Reshaping a nanobody against a CinA family protein

A histidine on one of the target's helices sat at the heart of this site, surrounded by side chains from a nanobody's loops and framework. The target was a CinA family protein from a Chloroflexota bacterium.

The target sequence was: MPPDPEIFALAQQVGERLRRQGRSLAVAESCTGGLLGGALTDVPGSSAYFLGGVISYADRVKVEQLQVPEGTLHRHGAVSEETAAAMASGVRRLLRADIGVSITGVSGPDAEGTKPVGLTFIGIAAPTLDISNARMALKRRSRGPTGPPASGGGESIKPSSRGGGESVLTHRFQWTGDRWDNRRRSVIAALELLVQTLGAWH

The nanobody began as: EVQLVESGGGLVQPGGSLTLSCAASGFTSRLYSDAWYRQAPGKKRELVAAIGIRDITEYMDSVKGRFTISRDNAKNSVYLQMNSLRAEDTAVYYCARYSLTEGSLISWGQGTLVTVSS

Predicted structure:
């Protein structure tokens, strides 16, 4: 089967920007089960910038491999901006990547406790200055359409739990599709955020 | 079906010590992260300490160096040693169990009251 054209085009743009900047990427996936990594590797030559990742489907894997703090899971659960931030930071450190990206969410058909189907968080971990620049550039871009800057309701910057020169940009999404649509939308959103974030750096 | 029963609460003077115990029913598993929470009157319930895989521990900042969480898997029990107690440690303390495979808190205890008062 040929790749989804929308996803493939976004993955190409991510790859082009990573190559130009000389940066590497690692991914931490949960609900998407490897679909983001698959989309990135669909691009020929992706070994030049894509290191790999962790499919941290069970919370034990988030703790053991990505060093997500157990207190974060106790307080906020696996589907939270705090967990997404820790996953992105964890995979970045584990693989010694320049950039870590994470996805955690509720794909369905059943909710996870009080968290509705379609709730999804995506984190992007990188050096603090790069994250700050990306946030500022995204705010400028949001002003363009027809009104005030987009509210900060969908995004947040968090200091790394490891300290020292890393920050994580997080975004919250609420999808309304079925399990397959929600997983697909999460991959698209992660790639779109990467394209936008890397574009702000160059 | 896991039941958690706390014990060891009571009245203690500032600077004193208490050990809280949490007995779990059911089967033990390395797939659980166990924790102590507390709730003071009029306050939100807060995580005090957690112990999980390979007995790795985490503490809230205000209790670091004073409180120690431990676990005895043979007895299916979790402990909180509380030293150098302060008035602000007064709360109902709850034992909780998080399943690292189900991704949720699966059990709470009924709570045990700790009062730190001169």
């Amino acid at each position: 089967m040929p790749p989804d054209p929308e996803i493939f085009a976004l993955a190409q743009q991510v790859g082009e920007r990573l190559r130009r900047q000389g940066r590497s990427l690692a991914v931490a996936e949960s609900c998407t089960g490897g679909l983001l990594g698959g989309a990135l590797t669909d691009v020929p030559g992706s070994s030049a910038y894509f290191l790999g990742g962790v499919i941290s489907y069970a919370d034990r894997v988030k703790v053991e491999q990505l060093q997500v703090p157990e207190g974060t899971l106790h307080r906020h659960g696996a589907v939270s901006e705090e967990t997404a931030a820790a996953m992105a930071s964890g995979v970045r450190r584990l693989l010694r990547a320049d950039i870590g990206v994470s996805i955690t969410g509720v794909s369905g058909p059943d909710a996870e406790g009080t968290k509705p189907v379609g709730l999804t968080f995506i984190g992007i971990a990188a050096p603090t200055l790069d994250i700050s620049n990306a946030r500022m550039a995204l705010k400028r871009r949001s002003r363009g359409p027809t009104g005030p800057p987009a509210s900060g309701g969908g995004e947040s910057i968090k200091p790394s739990s490891r300290g020292g020169g890393e920050s994580v940009l997080t975004h919250r999404f609420q999808w309304t599709g079925d399990r397959w649509d929600n997983r697909r939308r999460s991959v698209i959103a992660a790639l779109e955020l990467l394209v936008q974030t890397l574009g702000a750096w160059h | 079906e896991v039941q958690l029963v706390e014990s060891g609460g009571g009245l203690v003077q500032p600077g004193g010590s208490l050990t809280l115990s949490c007995a779990a029913s059911g089967f033990t598993s390395r797939l659980y992260s166990d924790a102590w929470y507390r709730q003071a009157p009029g306050k939100k319930r807060e995580l005090v300490a957690a112990i999980g895989i390979r007995d790795i521990t985490e503490y809230m900042d205000s209790v670091k160096g004073r409180f120690t969480i431990s676990r005895d898997n043979a007895k299916n029990s979790v402990y909180l040693q509380m030293n150098s107690l302060r008035a602000e440690d007064t709360a109902v303390y709850y034992c909780a169990r998080y399943s690292l495979t189900e991704g949720s808190l699966i059990s709470w205890g009924q709570g045990t009251l700790v009062t730190v008062s001169s």

Every structure and binding effect here was computed, and none should be taken as an experimental result. Residues are numbered sequentially along each chain, not by an antibody scheme. Each mutant was made from the best design so far, which we will call the parent sequence.

The first mutant changed leucine 100 to arginine and leucine 105 to tyrosine, both in CDR3. Leu100 had lain against the target's Asp59 and Arg60, hydrogen bonding backbone to backbone, while Leu105 grazed target His74. The pair was predicted to render the binder less potent. No reliable structure emerged, but an arginine beside Arg60 may have been repelled.

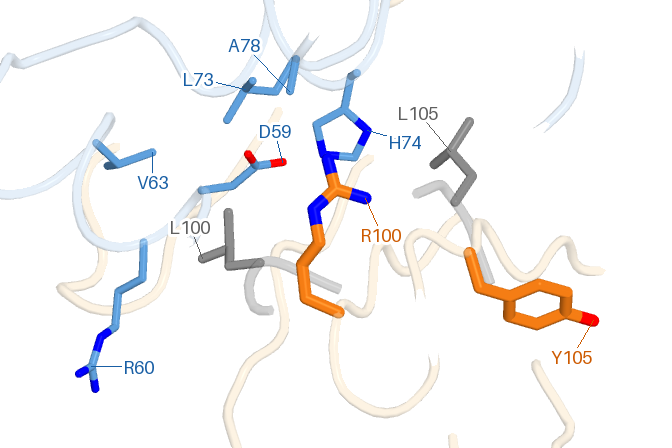
Leucine 100 to arginine and leucine 105 to tyrosine are overlaid on the parent pose, with old side chains gray, new ones orange, and target residues, including Asp59, Arg60 and His74, blue. In every panel, a dashed line is a polar contact in that particular model; the text goes by what most predictions agree on, which may be fewer bonds.

In CDR2 came glycine 52 to isoleucine with isoleucine 53 to leucine. Gly52 had brushed target Glu70, while Ile53 bonded to it through the backbone and rested on the target's Arg60, Val63 and Glu64. Under these edits, the modelled interface became weaker. The new contacts were uncertain, and either change of shape could have spoiled the fit.

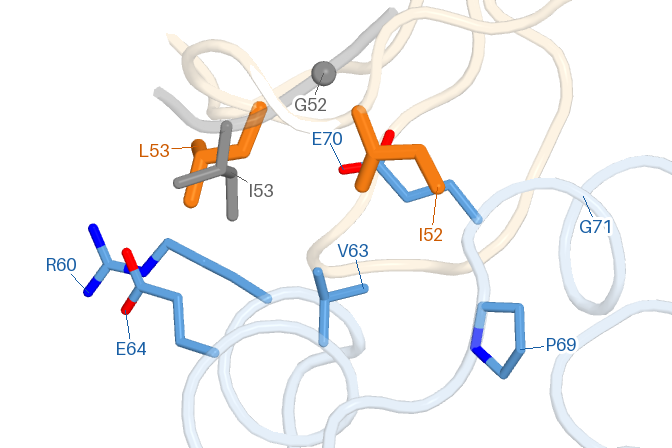
Glycine 52 to isoleucine and isoleucine 53 to leucine are overlaid on the parent pose near target Val63, Glu64 and Glu70.

Isoleucine 53 to glutamine altered that same helix contact on its own. Introducing it lowered the predicted affinity. Glutamine could not be placed with confidence, but the loss suggested that this patch preferred a hydrophobic partner.

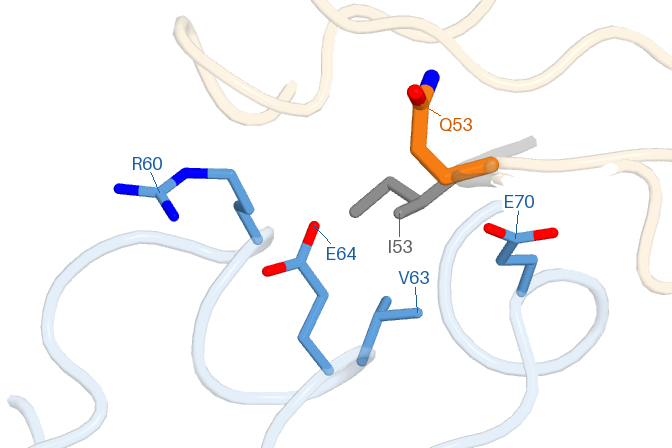
Isoleucine 53 to glutamine is shown with target Arg60, Val63, Glu64 and Glu70.

Glycine 103 to lysine replaced a CDR3 residue that had scarcely reached target Asp59. With it in place, the binder was predicted to outbind the parent sequence. Lys103 lay against the target's Tyr57 and Glu112, forming a salt bridge with the latter, and binder Ser104 also settled against Glu112. Engaging these target loops probably explained the gain, and the edit was kept.

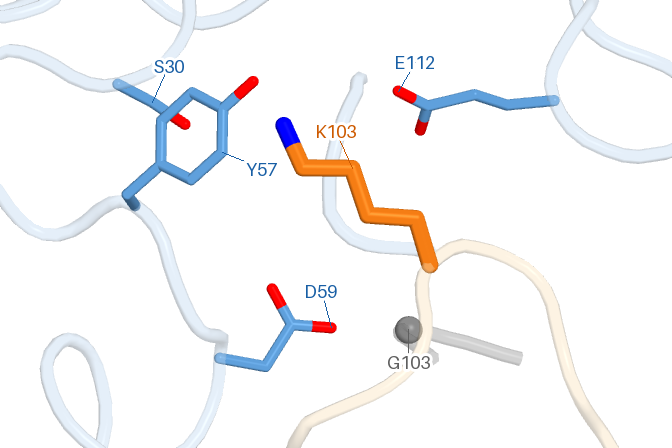
Glycine 103 to lysine is shown with target Tyr57, Asp59 and Glu112.

Also in CDR3 came tyrosine 98 to tryptophan. Tyr98 had nestled against the target's Asp59, Leu73 and His74, hydrogen bonding to the aspartate. The edit rendered the binder far less potent in the prediction. No dependable pose resulted, but tryptophan is bulkier and lacks the hydroxyl that probably suited Asp59.

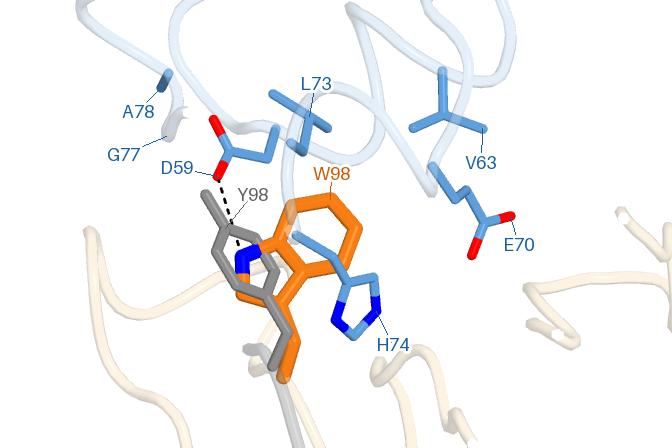
Tyrosine 98 to tryptophan is shown with target Asp59, Leu73 and His74.

The next mutant combined isoleucine 53 to lysine with serine 104 to threonine. Ile53 now rested on target Arg60 and Glu64, and Ser104 touched target Glu112 and bonded to its backbone. Under these edits, the computed interface became much weaker. Its geometry was unresolved. A positive charge near Arg60 may have hurt, though the threonine could have contributed.

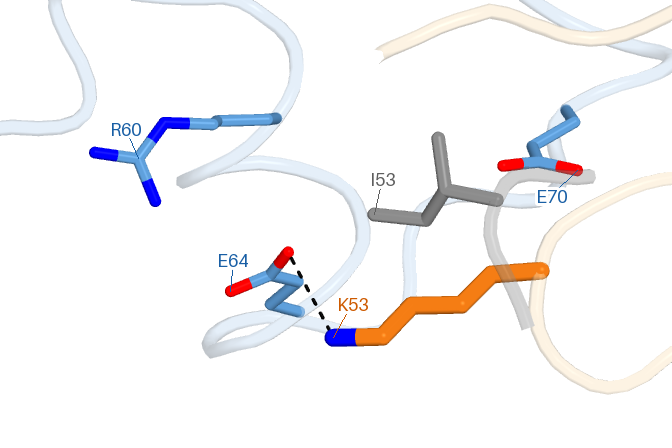
Isoleucine 53 to lysine is shown with target Arg60, Glu64 and Glu70.

Tyrosine 98 to arginine exchanged the ring beside target Asp59, Leu73 and His74 for a flexible, charged chain. Introducing it lowered the expected affinity. No pairing with Asp59 could be established, and opposite charge apparently did not make up for the ring's fit.

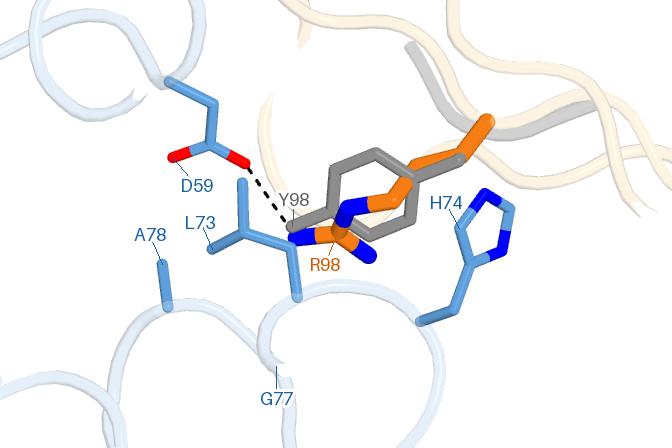
Tyrosine 98 to arginine is shown with target Asp59, Leu73 and His74.

Isoleucine 53 to lysine returned, now with serine 99 to lysine in CDR3. Ile53 had contacted target Arg60 and Glu64, while Ser99 only skimmed target Asp59. With both lysines in place, the modelled binder fell far short of the parent sequence. Its placement was unclear, but losing hydrophobic contact at position 53 was again a possible cause.

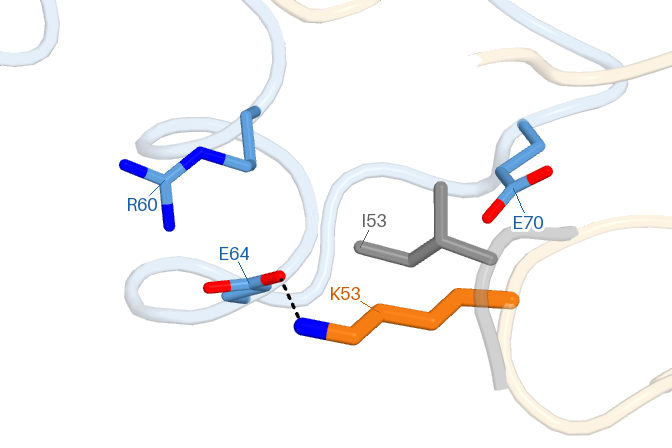
Isoleucine 53 to lysine appears beside target Arg60, Glu64 and Glu70.

Glutamate 58 to arginine reversed a charge in CDR2. Glu58 had formed a salt bridge with target Arg75 and a hydrogen bond to the backbone of target Gly71. The reversal was predicted to render the binder far less potent. Repulsion from Arg75 seemed likely, although there was no trustworthy structure to show it.

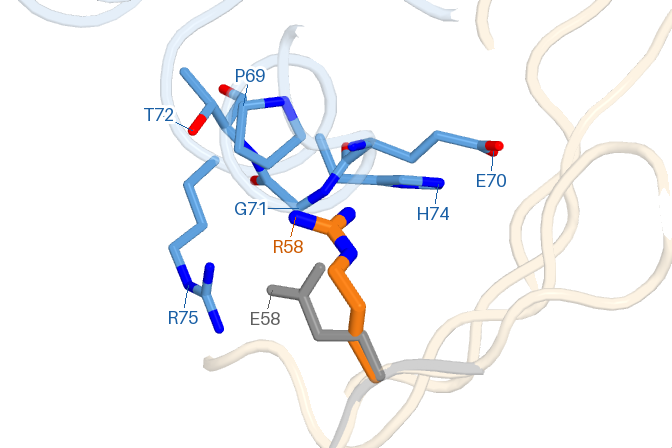
Glutamate 58 to arginine is overlaid on the parent pose near target Gly71 and Arg75.

Then came tyrosine 98 to leucine with lysine 103 to glycine. On the target, Tyr98 had engaged Asp59, Leu73 and His74, and Lys103 had reached Tyr57 and Glu112. Under these edits, the predicted interface became far weaker. The pose was doubtful, but neither replacement could supply the old side chain's polar bond, which probably mattered.

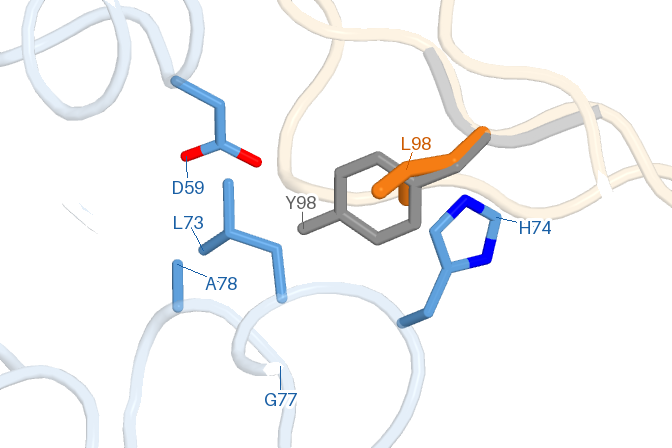
Tyrosine 98 to leucine is shown with target Asp59, Leu73 and His74.

Leucine 100 to aspartate changed the residue lying along target Asp59 and Arg60. Introducing it sharply lowered the computed affinity and left no convincing pose. Aspartate may have been repelled by Asp59, and together with the earlier arginine mutant, it suggested a preference for nonpolar contact here.

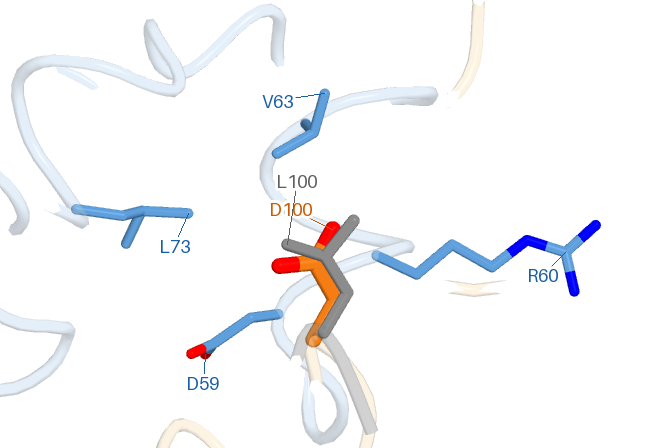
Leucine 100 to aspartate is overlaid on the parent pose near target Asp59 and Arg60.

Serine 33 to asparagine, in CDR1, came with serine 104 to methionine. Ser33 had hydrogen bonded to target Glu70 and His74, and Ser104 to the backbone of target Glu112. With these in place, the binder was predicted to trail the parent sequence by a wide margin. The contacts remained unknown, though either longer side chain might have disrupted close hydrogen bonding.

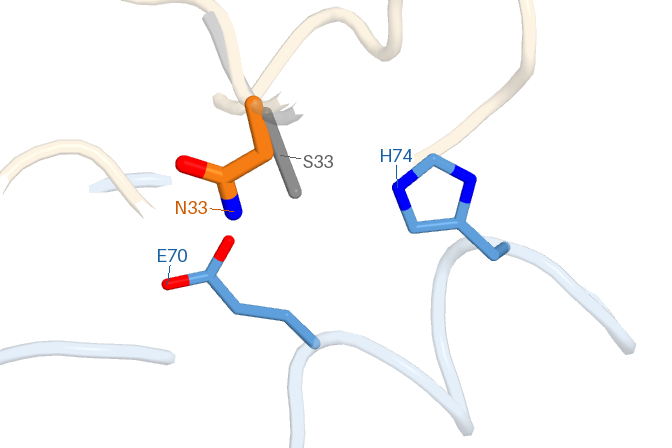
Serine 33 to asparagine is overlaid on the parent pose near target Glu70 and His74.

Tyrosine 98 to leucine was next paired with lysine 103 to proline, again replacing the partners of target Asp59 and Glu112. This rendered the modelled binder less potent. Losing those bonds was a plausible cause, but without a reliable pose, the contacts could not explain why the drop was smaller than with glycine.

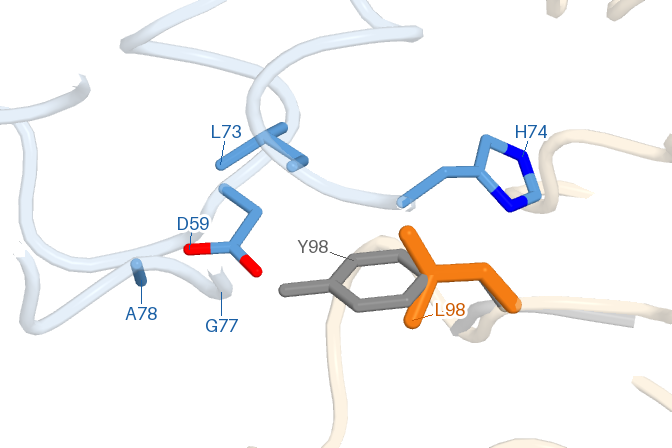
Tyrosine 98 to leucine appears beside target Asp59, Leu73 and His74.

Leucine 31 to tyrosine changed a CDR1 residue that had leaned on target Arg60. Under this edit, the predicted interface became stronger, and Tyr31 joined the parent sequence. It still leaned on Arg60, so no new partner explained the gain. Perhaps a flat ring suited the arginine's flat, charged end.

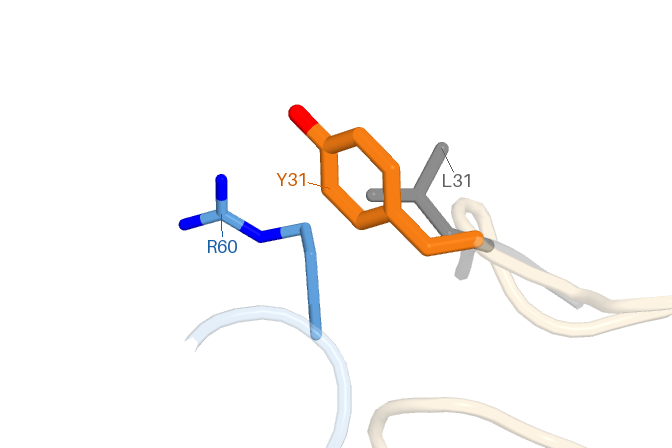
Leucine 31 to tyrosine is shown with target Arg60.

Serine 33 to threonine came with alanine 50 to tyrosine, the latter in CDR2. Ser33 had bonded to target Glu70 and His74, while Ala50 hardly met that histidine. Introducing both raised the predicted affinity, and both were kept. Thr33 retained the bond to Glu70 and held His74 through a backbone hydrogen bond. Tyr50 covered target Glu70 and Gly71, and binder Ile53 regained target Val63. In exchange, binder Leu47 left His74, and binder Glu58 lost its bond to Gly71. The added packing probably outweighed these losses, though neither edit could be credited alone.

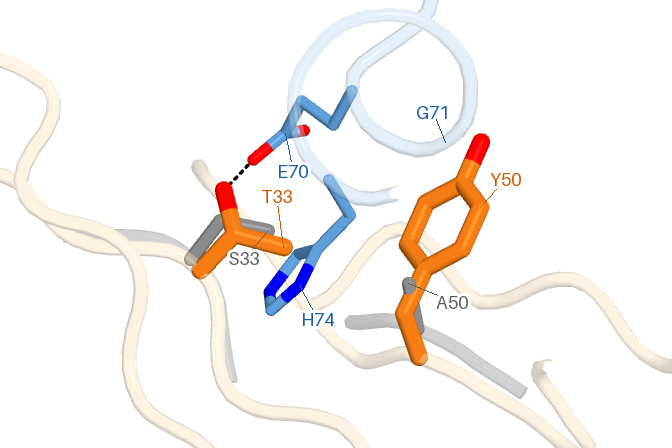
Serine 33 to threonine and alanine 50 to tyrosine are shown with target Glu70, Gly71 and His74.

That mutant, carrying Tyr31, Thr33, Tyr50 and Lys103, was the best overall and was predicted to bind far better than the start.

Its sequence was: EVQLVESGGGLVQPGGSLTLSCAASGFTSRYYTDAWYRQAPGKKRELVAYIGIRDITEYMDSVKGRFTISRDNAKNSVYLQMNSLRAEDTAVYYCARYSLTEKSLISWGQGTLVTVSS

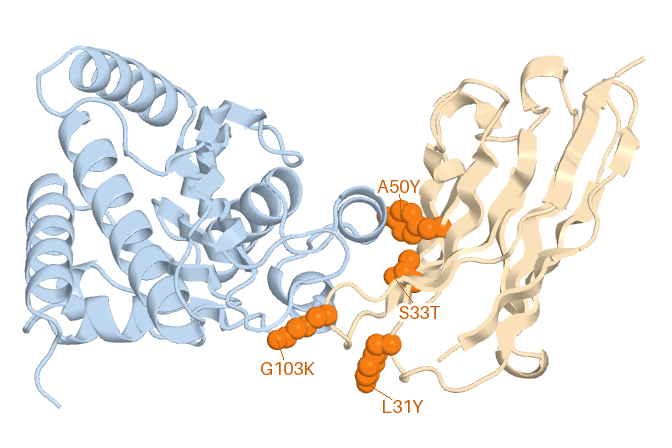
The final complex is shown with the target pale blue, the binder pale orange, and side chains that differ from the start as orange spheres.

So what did this target want? The predictions favored surrounding its His74 with the binder's Thr33, Ala35, Tyr37 and Tyr98, with a small hydroxyl side chain at 33 and a tyrosine at 98 that also reached target Asp59. Along the target's helices, they favored hydrophobic or aromatic binder residues: Tyr31, Tyr50, Ile53 and Leu100. They also favored a lysine at 103 reaching target Tyr57 and Glu112, although in the final model it hydrogen bonded to Tyr57, lacked the earlier salt bridge and lay near the like charge of target Arg179.

The predictions argued against replacing Tyr98, putting polar or charged side chains at binder positions 53 and 100, or placing a positive charge at 58, opposite target Arg75. Although the site was rich in charged residues, much of the favored contact came from uncharged side chains fitted against them.